# Designing a nanobody against a Bacillota aldolase

The nanobody studied here covers a surface of 2-dehydro-3-deoxy-6-phosphogalactonate aldolase, from Bacillota, that consists mostly of loops, with parts of nearby strands and helices. Nonpolar, polar and charged side chains all occur there.

Target sequence: MKDFSKVTVILRGYNYDETRTVMEALVQSNIRAVEITLNTEGALEIIEKISKEYGDRVSVGAGTVKNLDDAKKAIKAGATFILTPIVVEKEVIDECKKNNVVSVVGAMSPTEVWWCYENGADIVKVFPAKSCGTSYIKDIKAPLGNIPIMAVGGVSKDNAKEFIKNGADYLGIGSSLFNKEDIVNKDIESLVKTLKELEKEIE

Starting nanobody: EVQLVESGGGLVQPGGSLRLSCAASGGIGSTDFMGWFRQAPGKEREFVAAILWGLGYTAYADSVKGRFTISADNSKNTAYLQMNSLKPEDTAVYYCAKLDAGYNIDWGQGTLVTVSS

Backbone model:
């Protein structure tokens, strides 16, 4: 996916107002993907509202998509990409393809990475990336080739560059990237500064 | 914050078995993973096995698949790692982890497994 954002910001447990605040910062950056986890209270409604307001400028996706029912609901709400925590049934990947939704399918081992790729996942999410060390993705890609990989789990501004250097094509970074008070106080300028600093680290 | 306490480590001969336990002091959500990682001397920590708490999906490192089994007892808030056909290469400190589906990891203190004649 050549046009998919290199960084996805992952929001877990954020309400609509907090999500919208993050979106106002994202539109002023080159980081143009947000994942709203389905275990967030009101997640589908938030996805729907945020997709309508920002979907032309930021890719709005759903995380914690565990099965076909979750995928269908997220797509109906307006999600343009889906992240799964695990290797899901092929039917989930097929549903994403049918609806032109990017599939980011979770994997924890090289065998799972290969299965996801072979069965049509657009991106394979390697989770938990930090716990396996930054060289792990490089070691997976050496025998398996240029599989599009998103590193997720413990990825931060401090280690993002190393993950990219070692073969991650994409990064998923949790909202700990931001100071929570900047979100609560709607300090868009501080959020944008944080995003710009991250962009510099991974450029 | 969740506290994780591992037990069951020890010395075992090649070909032997051990069962590790990880008891959690707090709630584990249905979309959280409980998992095991290990770190041999001089090596980076590596993934061993994980279970998706509420749904029972499991994942294994290729090096342990078929020999190790992860399981959960929700009533005891405990994850188990049954380790069979142990090899000297399995010697490591084994760490339990609770992995939030998003991005936070809580670690146990580790339990030593030594596989040696």
């Amino acid at each position: 996916m050549k046009d998919f954002s290199k960084v996805t910001v992952i929001l877990r447990g954020y309400n609509y107002d907090e999500t919208r605040t993050v979106m106002e910062a994202l539109v002023q950056s080159n980081i143009r993907a947000v994942e709203i986890t389905l275990n967030t209270e009101g997640a589908l409604e938030i996805i729907e509202k945020i997709s309508k307001e920002y979907g032309d400028r930021v890719s709005v996706g759903a995380g914690t998509v565990k099965n076909l029912d979750d995928a269908k609901k997220a797509i109906k709400a307006g999600a343009t990409f889906i992240l799964t925590p695990i290797v899901v049934e092929k039917e989930v990947i097929d549903e994403c393809k049918k609806n032109n939704v990017v599939s980011v399918v979770g994997a924890m081992s090289p065998t799972e990475v290969w299965w996801c790729y072979e069965n049509g996942a657009d991106i394979v999410k390697v989770f938990p990336a930090k716990s396996c060390g930054t060289s792990y993705i490089k070691d997976i890609k050496a025998p398996l080739g240029n599989i599009p990989i998103m590193a997720v789990g413990g990825v931060s501004k401090d280690n993002a560059k190393e993950f990219i250097k070692n073969g991650a094509d994409y990064l998923g970074i949790g909202s700990s990237l931001f100071n929570k008070e900047d979100i609560v106080n709607k300090d868009i300028e501080s959020l944008v500064k944080t995003l710009k600093e991250l962009e510099k680290e991974i450029e | 914050e969740v506290q994780l306490v591992e037990s069951g480590g020890g010395l075992v001969q090649p070909g032997g078995s051990l069962r590790l336990s990880c008891a959690a002091s707090g709630g584990i959500g249905s979309t959280d993973f409980m998992g095991w990682f290990r770190q041999a001397p001089g090596k980076e920590r590596e993934f061993v096995a994980a279970i998706l708490w509420g749904l029972g999906y499991t994942a294994y490192a290729d090096s342990v698949k078929g020999r190790f089994t992860i399981s959960a007892d929700n009533s005891k808030n405990t994850a188990y790692l049954q380790m069979n056909s142990l090899k000297p290469e399995d010697t490591a400190v084994y760490y339990c982890a609770k992995l939030d589906a998003g991005y936070n990891i809580d670690w146990g203190q580790g339990t030593l497994v030594t596989v040696s004649s």

All structures and effects on binding are computed predictions, not measurements. Residues are numbered sequentially along each chain, without an antibody numbering scheme.

The nanobody starts out touching the target with its framework and its three binding loops, CDR1, CDR2 and CDR3. Every replacement is in the nanobody, and each mutant is made from, and compared with, the best design so far. Replacements carry forward only where stated.

## The CDR3 loop

Q: What does I105R do, near the end of CDR3?

A: The modelled interface deteriorates. Ile105 only grazes the target's Pro128 and Ser131, and with arginine the nanobody has no reliable placement. A long, charged side chain may be hard to accommodate here.

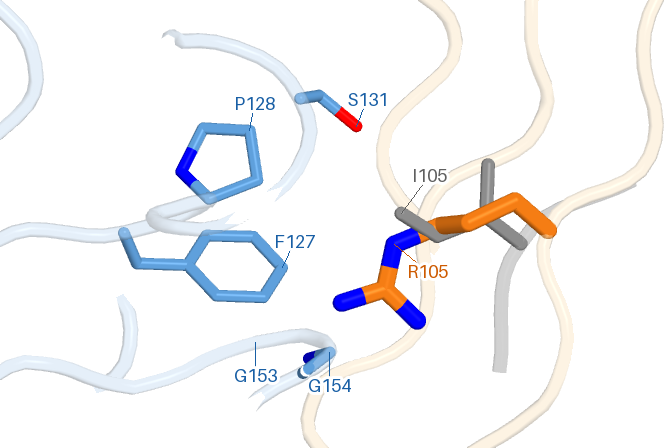
I105R beside target Phe127, Pro128 and Ser131, with the old side chain gray, the new one orange and target residues blue. The close-ups each come from a single predicted structure, whose polar contacts are dashed; some don't hold up in repeat predictions, and the text doesn't count them.

Q: How do G102R and Y103E fare together?

A: They make the modelled interface deteriorate. Beforehand, Tyr103 rests against target Ile10, Val152 and Gly174, while Gly102 brushes target Arg12, Phe127 and Val152. The mutant's position is uncertain. Charges may suit this largely nonpolar patch poorly, though neither replacement can be blamed alone.

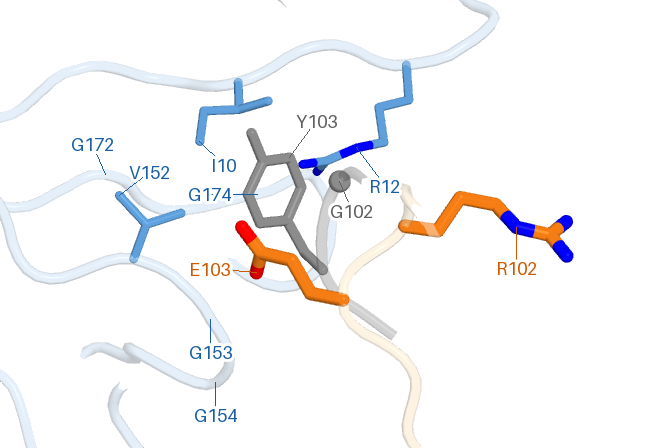
G102R and Y103E near target Ile10, Arg12, Val152 and Gly174.

Q: What about Y103F alone?

A: Again the modelled interface deteriorates. Phenylalanine keeps the ring that lies against target Ile10 and Val152, yet no dependable pose emerges. The missing hydroxyl seems to matter, but the tyrosine's contacts do not show why.

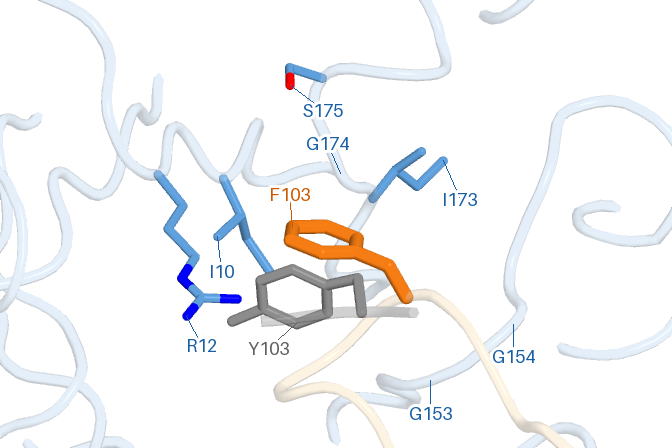
Y103F near target Ile10, Arg12 and Gly174.

## Polar neighbours of CDR1 and CDR3

Q: What follows from T31N in CDR1?

A: The modelled interface holds about level, so Thr31 stays. Threonine hydrogen-bonds to target Asn39, whereas asparagine bonds to target Lys66, and both touch target Thr64. This looks like an even trade between neutral polar groups.

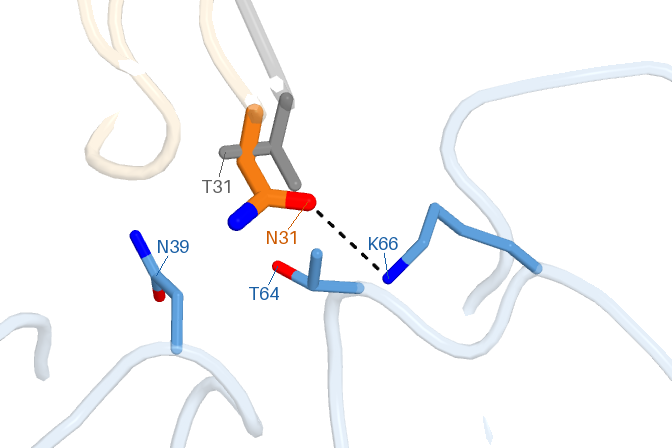
T31N with target Asn39, Thr64 and Lys66.

Q: How does I105T in CDR3 compare?

A: The modelled interface improves, and I105T is carried forward. Where isoleucine makes only glancing contact, threonine forms a hydrogen bond with target Ser131. It is similarly branched but smaller, and its hydroxyl probably helps by giving the serine a polar partner.

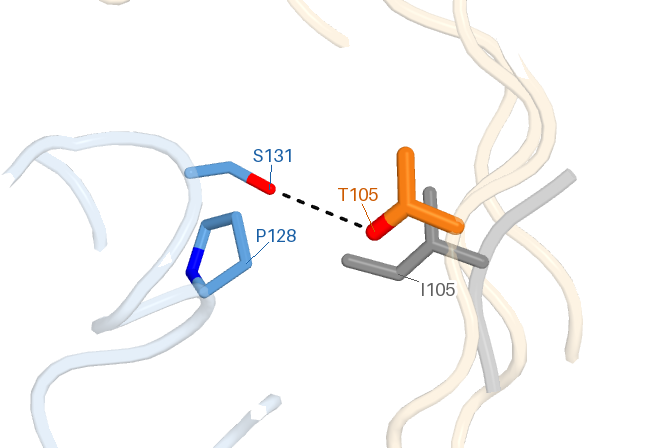
I105T with target Pro128 and Ser131.

## Around the target's Phe127 and Arg12

Q: What happens when CDR3 takes L99M and Y103F?

A: The modelled interface deteriorates. Methionine keeps leucine's contacts with target Phe127 and Pro128. Phe103 still meets target Ile10 but loses Gly174, while the nanobody's Leu52 settles against target Ile86. The result echoes Y103F alone, although methionine may contribute.

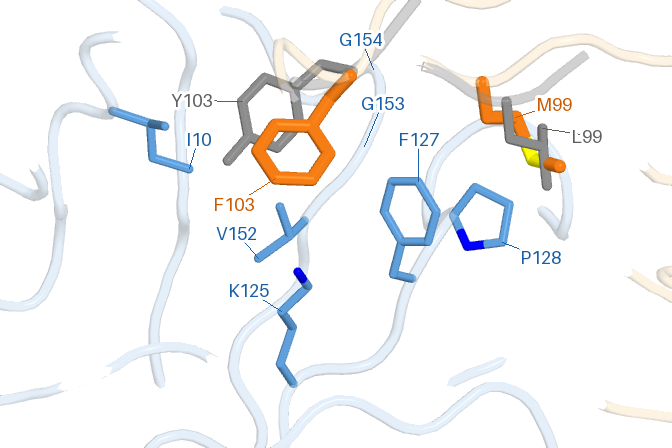
L99M and Y103F near target Ile10, Phe127 and Pro128.

Q: And L52E in CDR2 with D100A in CDR3?

A: The modelled interface deteriorates sharply. Alanine cannot make Asp100's salt bridge to target Arg12, and glutamate puts a charge where Leu52 skims the target's nonpolar Ile86. Either could be responsible, and the mutant cannot be placed with confidence.

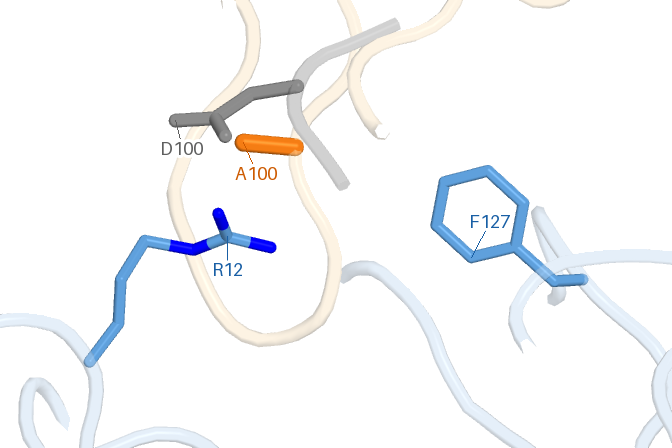
D100A with target Arg12 and Phe127.

Q: What comes of F33R in CDR1 with G102P in CDR3?

A: A large deterioration of the modelled interface follows. Phe33 normally nestles among target Pro85, Ile86, Met108 and Phe127, a greasy setting unlikely to favor arginine. Gly102 has no lasting contact, but proline could restrict the loop's shape. With no trustworthy pose for the mutant, both explanations remain open.

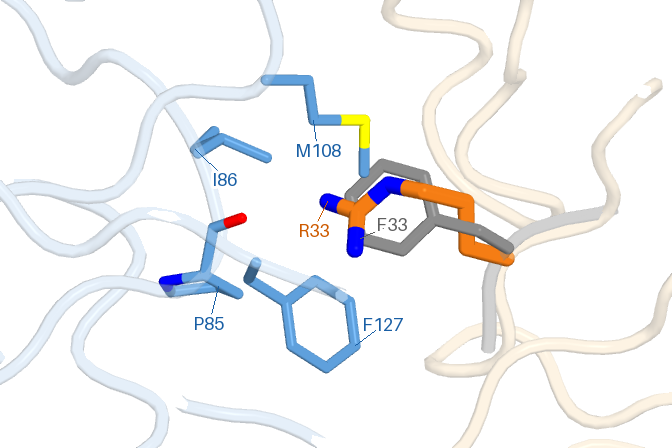
F33R, laid onto the earlier design's pose, with target Pro85, Ile86, Met108 and Phe127.

Q: What is the effect of L99F with G102L, both in CDR3?

A: The modelled interface improves greatly, and both join the best design so far. Phe99 keeps the contacts with target Phe127 and Pro128 and also reaches Met108. Leu102 lies against target Ile10 and Arg12, where glycine offers no steady contact.

The added nonpolar packing probably outweighs the contacts lost between nanobody Thr31 and target Thr64, and between nanobody Tyr103 and target Gly174. Each replacement's share of the gain is unknown.

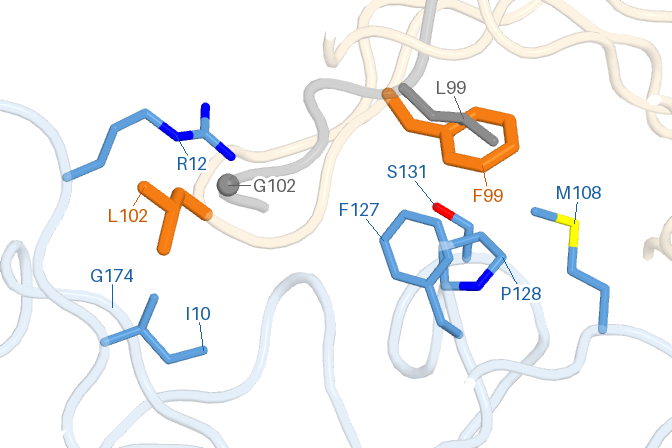
L99F and G102L with target Ile10, Arg12, Met108, Phe127 and Pro128.

Q: How does a mutant with F33L in CDR1 and L102W in CDR3 fare?

A: Its modelled interface deteriorates severely, and its placement is unclear. Leucine may fail to fill the space Phe33 occupies against target Ile86, Met108 and Phe127. Tryptophan may equally be too bulky for Leu102's spot beside target Ile10 and Arg12.

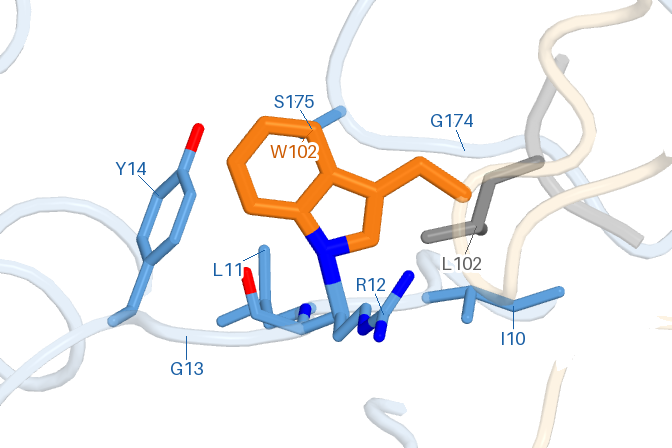
L102W near target Ile10, Arg12 and Gly174.

Q: What does F99M do by itself in CDR3?

A: The modelled interface deteriorates steeply. Phe99 spans target Met108, Phe127 and Pro128, whereas the methionine mutant finds no convincing pose. Methionine is also nonpolar, which suggests that the flat, rigid ring matters as well as hydrophobicity.

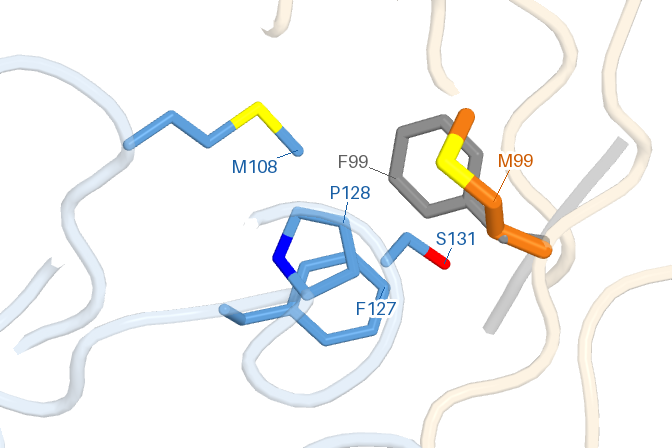
F99M with target Met108, Phe127 and Pro128.

## Around the target's Asn39 and Lys66

Q: Where does T31D in CDR1 lead?

A: The modelled interface improves, and Asp31 is kept. At this stage Thr31 simply rests on target Asn39. Aspartate hydrogen-bonds to that residue and forms a salt bridge with target Lys66, although nanobody Tyr57 loses its packing against target Val87. Since the similarly shaped asparagine brings no gain in an earlier design, the negative charge is the likely advantage.

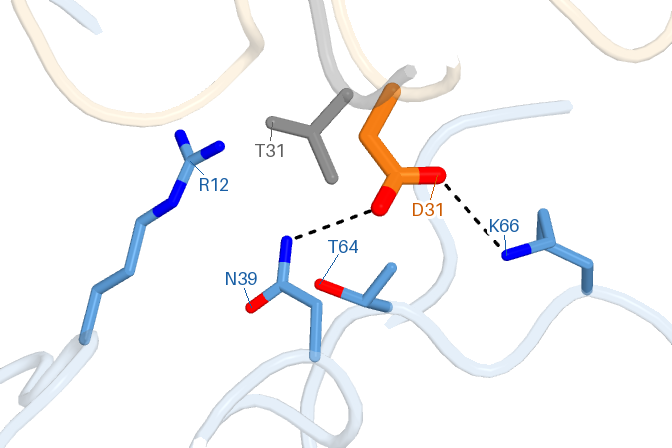
T31D with target Asn39, Thr64 and Lys66.

Q: What if D31Y in CDR1 is paired with T105L in CDR3?

A: The modelled interface deteriorates heavily. Tyrosine lies against target Asn39, Thr64 and Lys66 without aspartate's hydrogen bond or salt bridge. Leucine likewise touches target Ser131 but cannot hydrogen-bond to it. Packing appears a poor substitute for polar pairing, though the two losses cannot be separated.

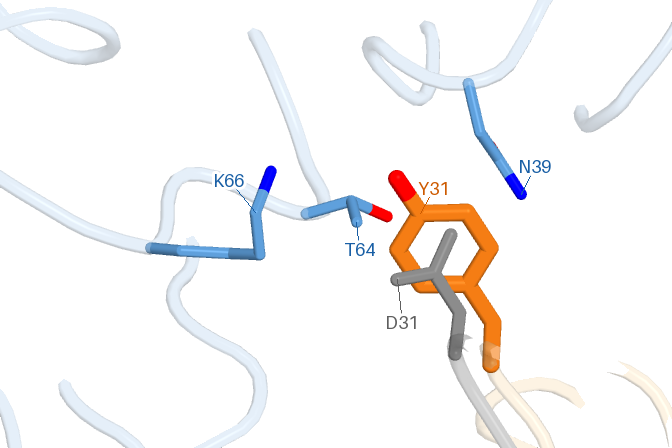
D31Y with target Asn39, Thr64 and Lys66.

## Around the target's Met108 and Ile10

Q: What results from F99D and L102A in CDR3?

A: The modelled interface deteriorates greatly. Asp99 retains target Phe127 but loses Met108 and Pro128, and Ala102 retains target Arg12 but loses Ile10. The bond from nanobody Thr105 to target Ser131 also disappears, and new contacts, such as nanobody Ala101 on target Arg12, do not compensate. Shorter side chains, one of them charged, probably leave the nonpolar surface poorly covered.

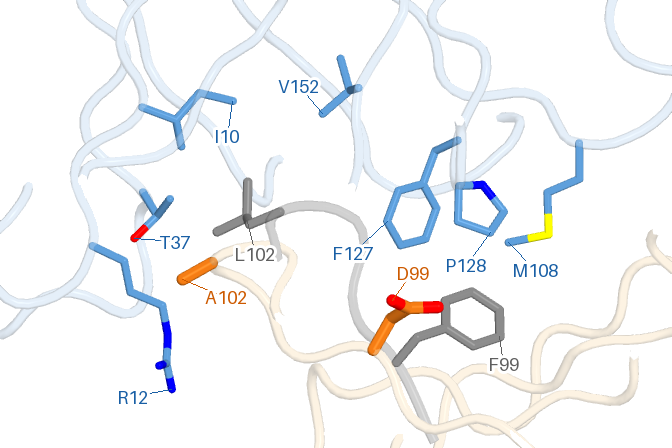
F99D and L102A with target Ile10, Arg12, Met108, Phe127 and Pro128.

Q: How does F33P in CDR1 turn out?

A: The modelled interface deteriorates by a wide margin. Proline still touches target Phe127 but no longer reaches Met108. Despite some new packing elsewhere, the nanobody's Asp31, Glu44 and Tyr57 lose hydrogen bonds to target Asn39, Ser135 and the Val87 backbone, respectively. Removing the ring or constraining the backbone may shift how the whole nanobody sits.

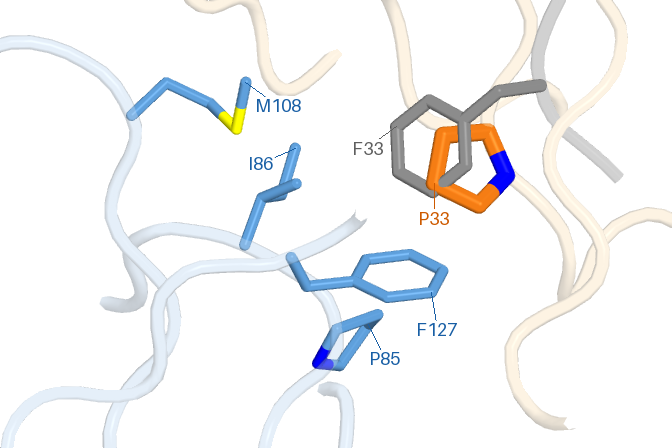
F33P with target Pro85, Ile86, Met108 and Phe127.

Q: What about F33R in CDR1 with L102P in CDR3?

A: The modelled interface deteriorates drastically, leaving no credible pose. The mutant gives up both the ring that meets target Met108 and Phe127 and the leucine that meets target Ile10 and Arg12. A misplaced charge, a distorted loop or both could explain it.

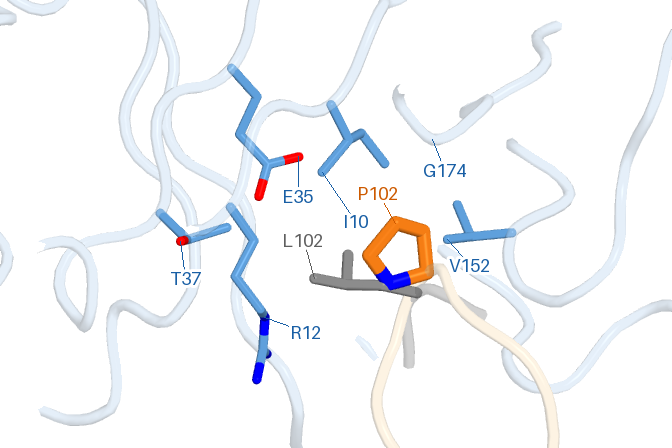
L102P near target Ile10, Arg12 and Val152.

## The interface as a whole

The best design overall carries T31D, L99F, G102L and I105T, and its modelled interface is confidently predicted and greatly improved over the start.

Final nanobody: EVQLVESGGGLVQPGGSLRLSCAASGGIGSDDFMGWFRQAPGKEREFVAAILWGLGYTAYADSVKGRFTISADNSKNTAYLQMNSLKPEDTAVYYCAKFDALYNTDWGQGTLVTVSS

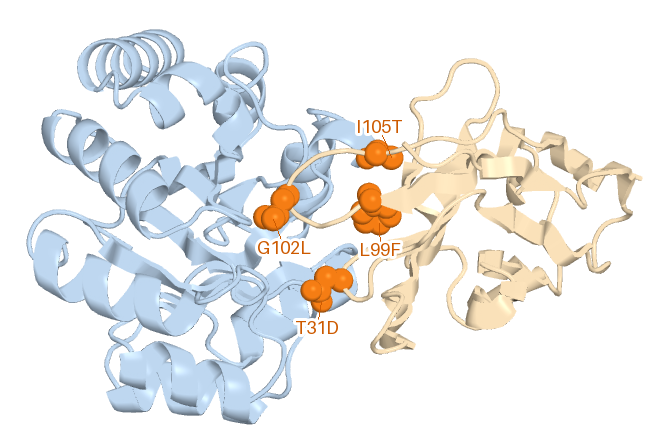
The final complex, with the target pale blue, the nanobody pale orange and side chains that differ from the start as orange spheres.

The predictions favor a binder that covers the target's Met108, Phe127 and Pro128 with aromatic rings, here Phe33 and Phe99. Single replacements of either are very costly. The nanobody's Phe37, Phe47, Ala50 and Ala59 add packing around them, and its Glu44, Tyr57 and Asp62 supply hydrogen bonds, though none of these is varied.

Near target Ile10 and Arg12, the favored arrangement is an acidic Asp100, a medium-sized nonpolar Leu102, and Tyr103 with its hydroxyl. The evidence for positions 100 and 102 comes only from paired replacements. Elsewhere the predictions favor short polar partners: Asp31 for target Lys66 and Asn39, and Thr105 for target Ser131.

They argue against charges facing the nonpolar patches, proline in place of a packing side chain, and bulky residues in place of these short polar ones.